Edits to a nanobody against a Caulobacterales acyl carrier protein

The target is acyl carrier protein from Caulobacterales, with the sequence: MAQMIPSDDELFDVISKEALIDRATLTREANLEDLGIASLDVISVLFEVEERYGIVVEAEELSDCKTLGELMDKLKDRAQAAASV

The starting binder is a nanobody (VHH), numbered sequentially along its chain: DVQLVESGGGLVQAGGSLRVSCAASGRISSRYIMGWFRQAPGKEREFVAAINWSSGSAYYADSVKGRFTISRDSAKNTVYLQMNSLKPEDTAVYYCAADDRSLRRRKGVDDFFDYWGQGTQVTVSS

Structure prediction before any mutation:
Amino acid sequence: MAQMIPSDDELFDVISKEALIDRATLTREANLEDLGIASLDVISVLFEVEERYGIVVEAEELSDCKTLGELMDKLKDRAQAAASV
Amino acid sequence: DVQLVESGGGLVQAGGSLRVSCAASGRISSRYIMGWFRQAPGKEREFVAAINWSSGSAYYADSVKGRFTISRDSAKNTVYLQMNSLKPEDTAVYYCAADDRSLRRRKGVDDFFDYWGQGTQVTVSS
Repeated sequence: MAQMIPSDDELFDVISKEALIDRATLTREANLEDLGIASLDVISVLFEVEERYGIVVEAEELSDCKTLGELMDKLKDRAQAAASV
Repeated sequence: DVQLVESGGGLVQAGGSLRVSCAASGRISSRYIMGWFRQAPGKEREFVAAINWSSGSAYYADSVKGRFTISRDSAKNTVYLQMNSLKPEDTAVYYCAADDRSLRRRKGVDDFFDYWGQGTQVTVSS
């Protein structure tokens, strides 16, 4: 069965490519503000995740994330919820 | 390639509504992001809204959430921005933009979107 829930490595690759951030600096503990991810880059990541995994995440759901791991966990949670349809 | 033409700008009183349109000529594929940006005199161009062409999923700048709605009509190759509860701060030239995600390149406002329209003026009087 194809994996419907992204792995950490898959999400790191998407974020690195969409936000043009060095893959080596991406860790779950990384502070989102320190990474310098622009709001538009977040939107590009969200559209790519929608295309690859079929999930839609509202920007408000991500507004309280401080670390990259928190953001990634929210994406995984939405992917898990979408898979239950 | 894609050419974008905005229309529908004008003068409106604070609290009013206005709808601007962006007609695209050329092929817009499922991989496109369409967006609206605005620039007030003496200010940097700022993001307003973006829409995933295929799904209709949309995202908004905090300053316009709840007041502006981006939408698209794929049959007309057109993107709309419905602006409600307008404020004098919304006064700007509004630009339509398009990005082909298949040709993903360096990110940033100017680097993010490949195609831009010429803009339409929206003026909100107090």

All structures and binding outcomes here are computed predictions, not measurements.

In trial 1, if the starting binder is given I33T and R101G, it is predicted to bind the target worse. Binder I33 in CDR1 and R101 in CDR3 both rest against target F47, and R101 also forms salt bridges with target E48 and E51. The variant cannot be placed reliably. The edits remove nonpolar surface and a positive charge together, so their effects cannot be separated. The starting design remains the template, the best design so far, on which each trial builds.

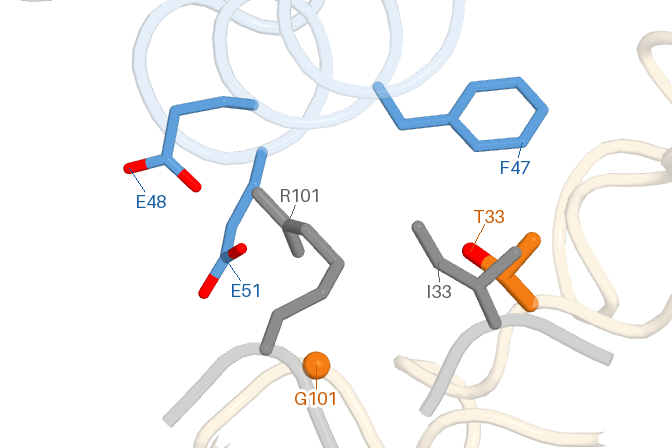
R101G and I33T near target F47, E48 and E51, with old side chains in gray, new ones in orange and target residues in blue. The close-ups each come from a single predicted structure, whose polar contacts are dashed; the text counts only contacts that most of the models share.

Applied to the template in trial 2, R101Y is predicted to disfavor binding. Again no dependable bound structure emerges. Tyrosine could in principle lie against target F47, but it cannot replace the salt bridges to E48 and E51, which suggests that charge matters at this position.

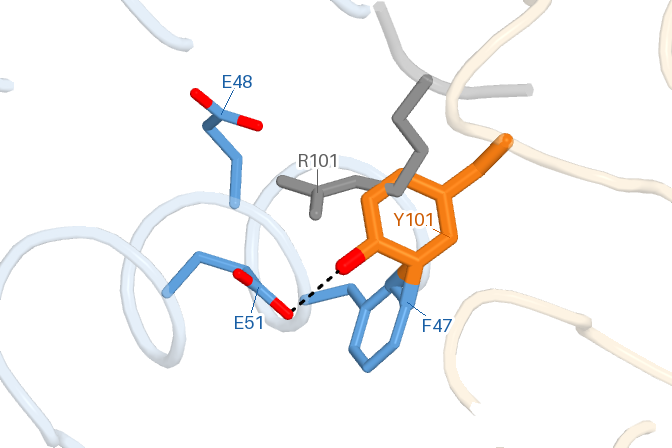
R101Y with target F47, E48 and E51.

Next to the template, the I51L and N52R variant of trial 3 is expected to bind worse. In CDR2, binder I51 only grazes target F47, while N52 packs against it and hydrogen-bonds to target E50. The variant's placement is uncertain, so contacts cannot show which edit is responsible. Neither is kept.

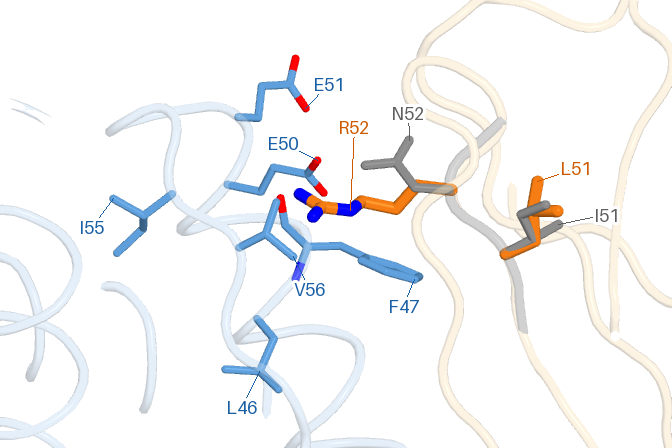
N52R and I51L, overlaid on the template's pose, near target F47, E50 and E51.

Versus the template, R104P in trial 4 is predicted to bind better. Binder R104 in CDR3 has a salt bridge to target E18 and a hydrogen bond to S44, whereas proline makes no lasting contact. Binder R101 takes up the bridge to E18 and gains a hydrogen bond to the target's S44 backbone, giving up its bridge to E51. Proline may stiffen the loop or clear space for R101. This variant becomes the template.

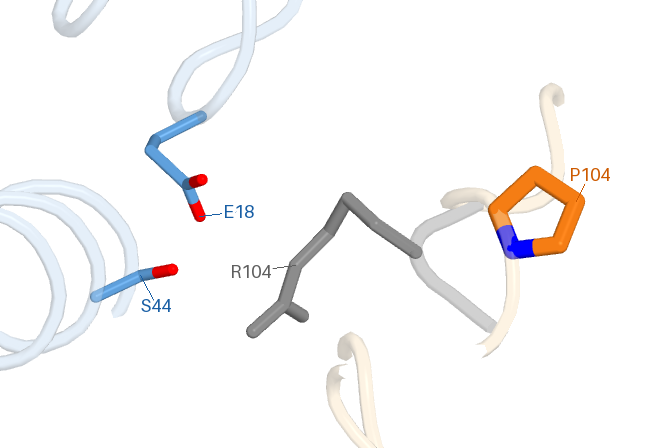
R104P with target E18 and S44.

Judged against the template, the Y59S variant of trial 5 has a looser predicted hold on the target. Binder Y59 in CDR2 lies across target I43, L46 and F47 and hydrogen-bonds to the backbone of V57. Serine reaches only I43. Binder R101 also loses its links to target E18 and the S44 backbone. New contacts elsewhere apparently fail to make up for uncovering this hydrophobic patch.

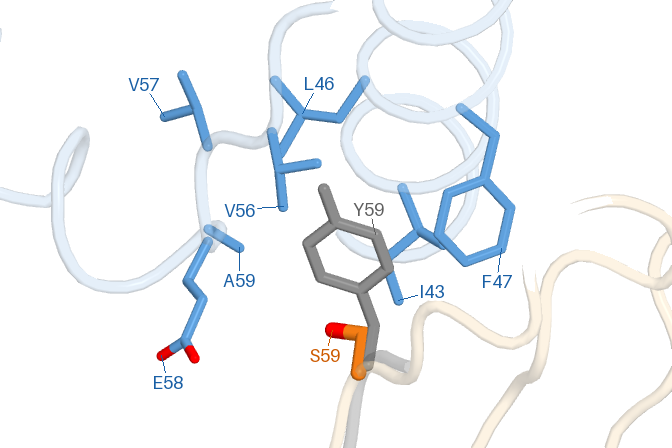
Y59S with target I43, L46, F47 and V57.

If the template is given A50E and R101N in trial 6, it is expected to bind far worse. Binder A50 in CDR2 sits against target F47, and R101 engages E18, E48 and S44. No reliable pose is found. Placing an acid against an aromatic ring and removing a positive charge both seem ill-suited to this acidic target, but the trial does not apportion the loss.

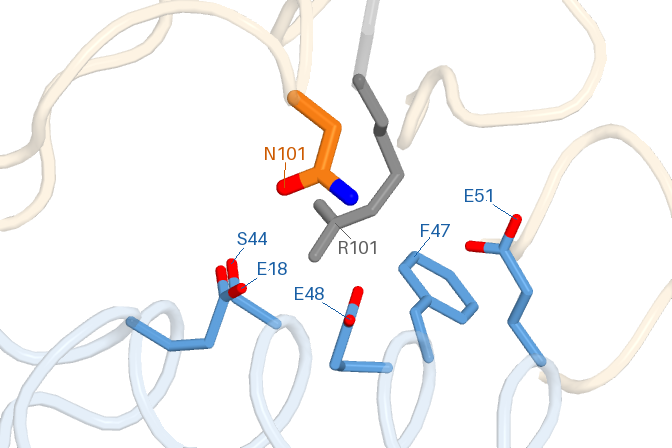
R101N with target E18, S44, F47, E48 and E51.

Applied to the template in trial 7, Y59R is predicted to disfavor binding. Arginine retains the contacts with target I43, L46, F47 and the V57 backbone, and adds a salt bridge to E50. The contacts therefore do not explain the outcome. A flexible, charged chain may simply cover the hydrophobic patch less well than a flat ring.

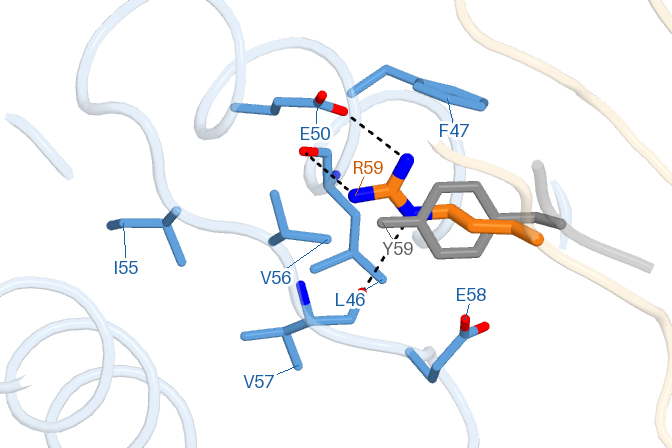
Y59R with target L46, F47, E50 and V57.

Next to the template, the F112L variant of trial 8 is expected to bind worse. Binder F112 in CDR3 packs against target L40 and S44, while leucine touches only S44. Binder R31 and R101 gain salt bridges to target E48 and E51, respectively, but R101 loses its bond to the S44 backbone. The smaller side chain may be too short to span both L40 and S44.

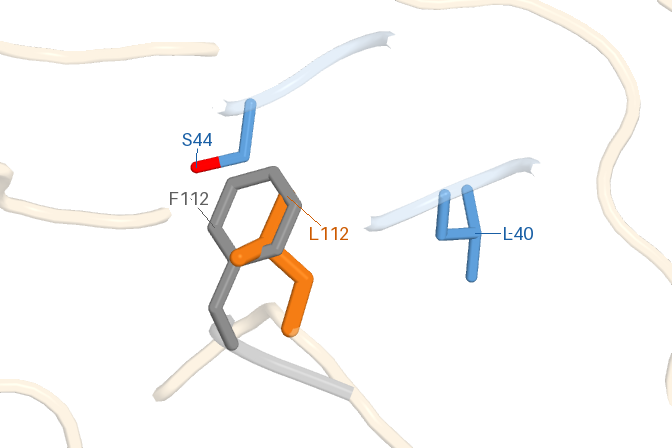
F112L with target L40 and S44.

Versus the template, I33W in trial 9 is predicted to bind far worse. Binder I33 fits against target F47, and the tryptophan variant has no trustworthy placement. The bulky indole probably finds no room there, since other binder residues already surround the target's ring.

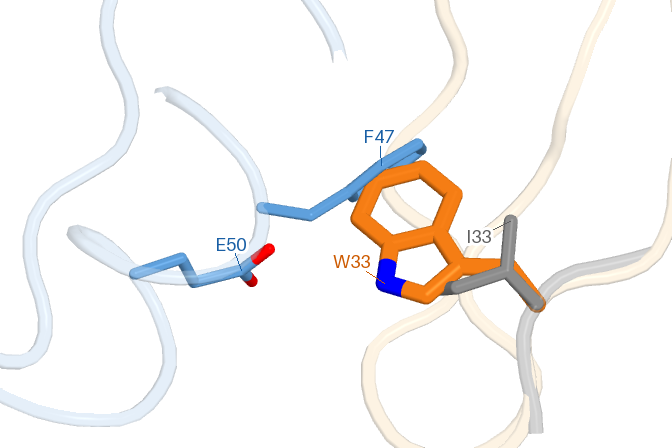
I33W, overlaid on the template's pose, with target F47 and E50.

Judged against the template, the I33V and S57T variant of trial 10 has a firmer predicted hold. Binder V33 keeps the contact with target F47 using one carbon fewer. In CDR2, T57 preserves the serine's hydrogen bond to target E50 and also packs against that residue, plausibly through its extra methyl group. Either edit could account for the gain, and both enter the template.

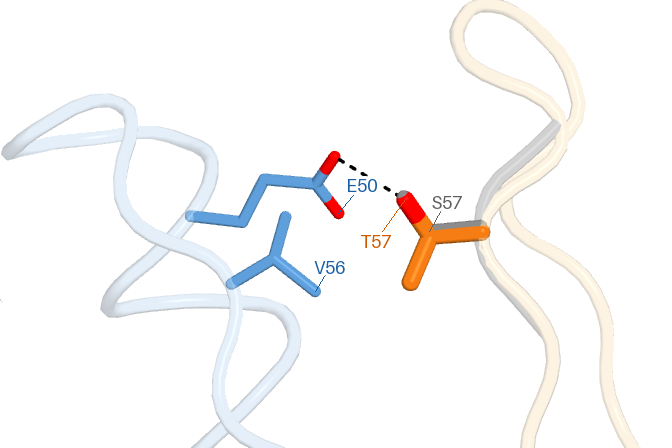
S57T with target E50 and V56.

If the template is given V33I and N52Y in trial 11, it is predicted to bind worse. Both binder positions still touch target F47, but Y52 hydrogen-bonds to E51 in place of the asparagine's partner, E50. Binder T57 stops packing on target E50 and meets F47. Weaker engagement of E50 or crowding around F47 could be the cause, and neither edit is isolated.

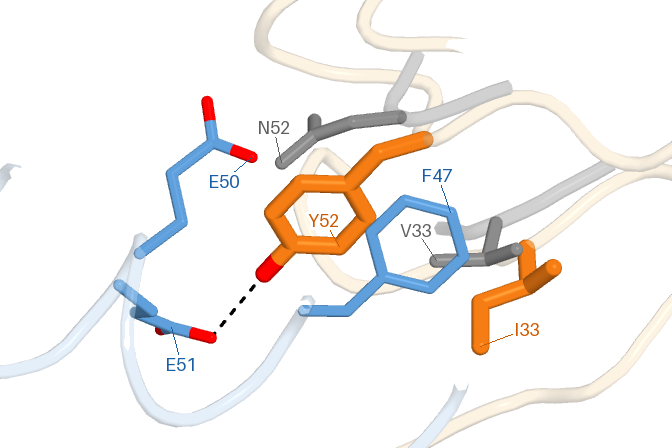
N52Y and V33I with target F47, E50 and E51.

Applied to the template in trial 12, Y59W is predicted to disfavor binding. Tryptophan still covers target I43, L46 and F47 but lacks the hydrogen bond to the V57 backbone. Binder A50 also loses contact with target F47, and R101 with the S44 backbone. Taken with the serine and arginine variants, this suggests that the site prefers tyrosine's combination of a modest ring and a well-placed hydroxyl.

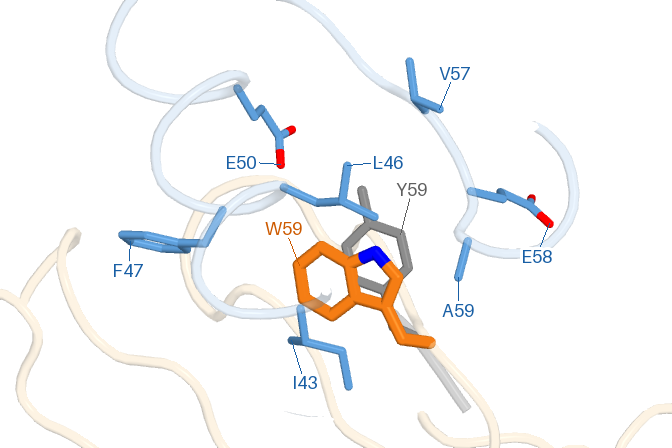
Y59W with target I43, L46, F47 and V57.

Next to the template, the R101Q and F112L variant of trial 13 is expected to bind worse. Glutamine keeps a hydrogen bond to target S44 but cannot form the salt bridges to E18 and E48. Binder L112 now touches L40 alone. Because F112L is predicted to be unfavorable by itself in trial 8, the cost of losing the charge is unclear here.

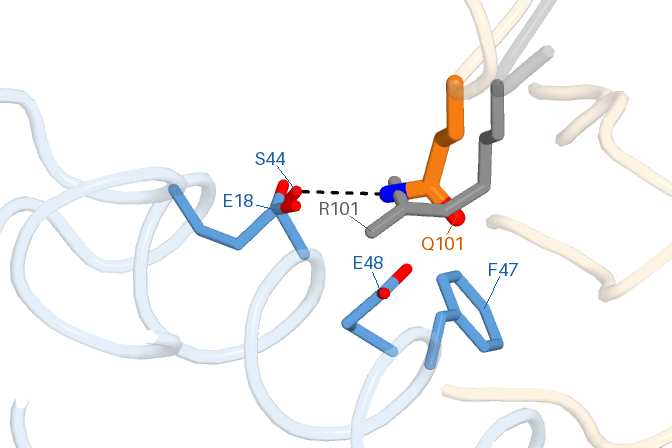
R101Q with target E18, S44, F47 and E48.

Versus the template, the T57W and D111Y variant of trial 14 is predicted to bind about equally well. Binder W57 trades the threonine's contacts with target E50 for packing on V56 and E58. In CDR3, binder D111 touches target L40, whereas Y111 has no consistent partner. Gains and losses may cancel, and the template is unchanged.

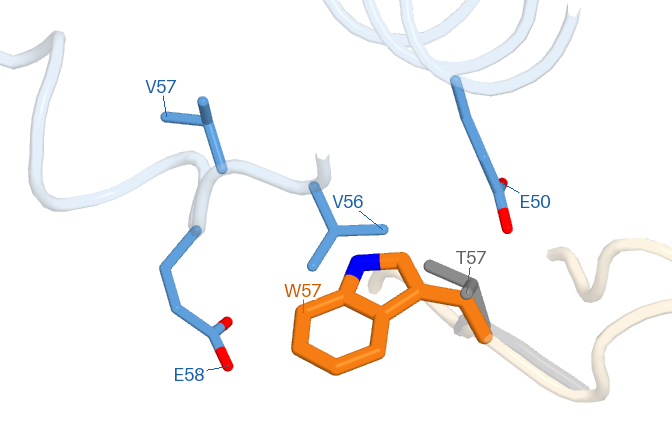
T57W with target E50, V56 and E58.

Judged against the template, the N52R and F112R variant of trial 15 has a firmer predicted hold. Binder R52 packs on target F47 and E50 and forms salt bridges with E50 and E51, where asparagine offers a hydrogen bond to E50. Binder R112 keeps the packing on target L40, hydrogen-bonds to S44 and adds a salt bridge to D41. Each arginine seems to lay its stem on a hydrophobic residue while its tip reaches an acid, though neither is tested alone. The loss in trial 3 may thus reflect I51L or the different template. Both edits are carried forward.

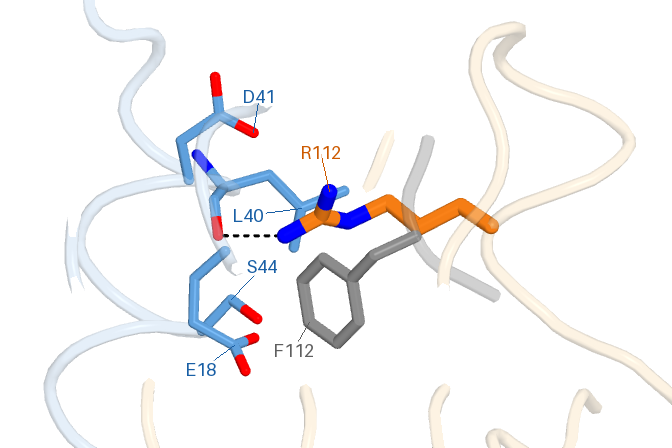
F112R with target E18, L40, D41 and S44.

If the template is given V33I and T57R in trial 16, it is expected to bind far worse. Binder I33 still contacts target F47, and R57 packs on E50 and V56 and forms a salt bridge with E50. However, binder S55 loses its hydrogen bond to E50, and R31 loses its bridge to target E48 and its packing on E51. A second arginine at E50 may crowd binder R52, but V33I, present in trial 11 as well, could also contribute.

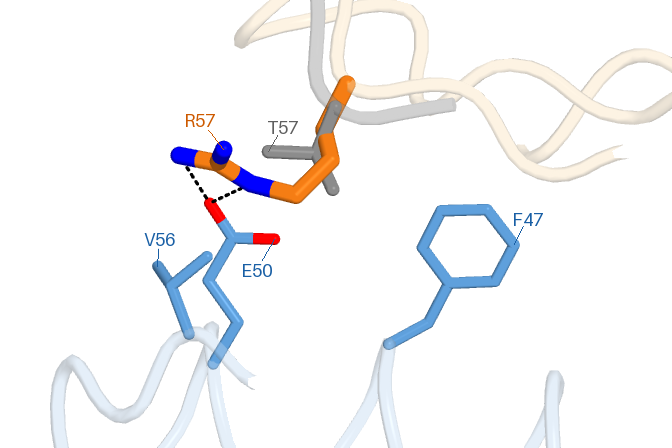
T57R with target F47, E50 and V56.

Applied to the template in trial 17, R101K is predicted to be roughly binding-neutral. Lysine keeps the salt bridge to target E18 and a hydrogen bond to S44. It packs against E48 without bridging to it and lacks the bond to the S44 backbone. Since every variant with an uncharged residue here is predicted to fare worse, positive charge appears to matter more than arginine's exact shape. The template keeps R101.

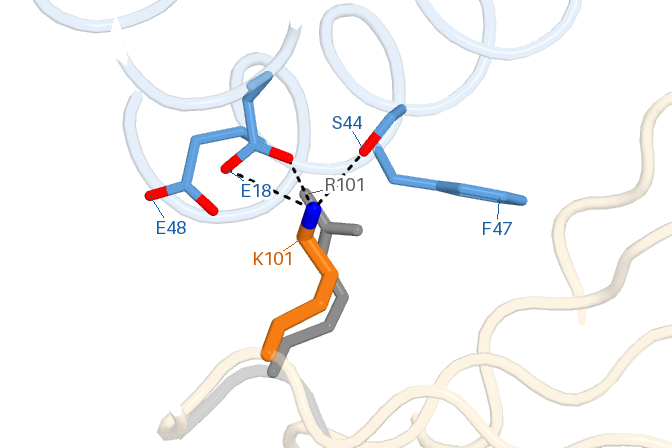
R101K with target E18, S44, F47 and E48.

The best design overall is that of trial 15, which carries I33V, N52R, S57T, R104P and F112R. It is predicted to bind far better than the starting design, with moderate confidence in the modelled interface.

Its sequence is: DVQLVESGGGLVQAGGSLRVSCAASGRISSRYVMGWFRQAPGKEREFVAAIRWSSGTAYYADSVKGRFTISRDSAKNTVYLQMNSLKPEDTAVYYCAADDRSLPRRKGVDDRFDYWGQGTQVTVSS

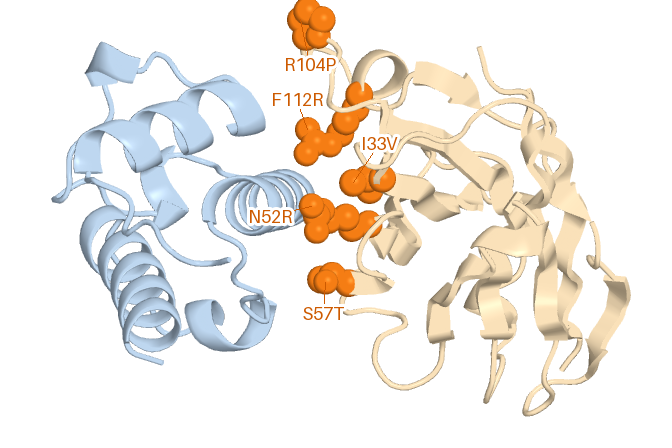
The final complex, with the target in pale blue, the binder in pale orange and the side chains that differ from the start as orange spheres.

The predictions favor a binder that covers the target's helical hydrophobic patch of L40, I43, L46 and F47 and pairs positive charges with the surrounding acids. On the binder, Y59 covers much of that patch and bonds to the target's V57 backbone, the small V33 and A50 fit against target F47, and framework F37 and F47 meet target L40. Position 101 favors arginine or lysine near target E18, S44 and E48. Arginines at 52 and 112, favored as a pair, reach target E50, E51 and D41, while binder R31, K65 and R105 supply further salt bridges. Small hydroxyl side chains at 55 and 57 suit target E50, and proline is preferred to arginine at 104.

The predictions argue against tryptophan at binder position 33, leucine at 112, serine, arginine or tryptophan at 59, and loss of the charge at 101. Glutamate at 50 and arginine at 57 are also suspect, though each appears only alongside another edit. An extra salt bridge is not enough by itself: positive charge seems to help only where it preserves the packing and neighboring contacts.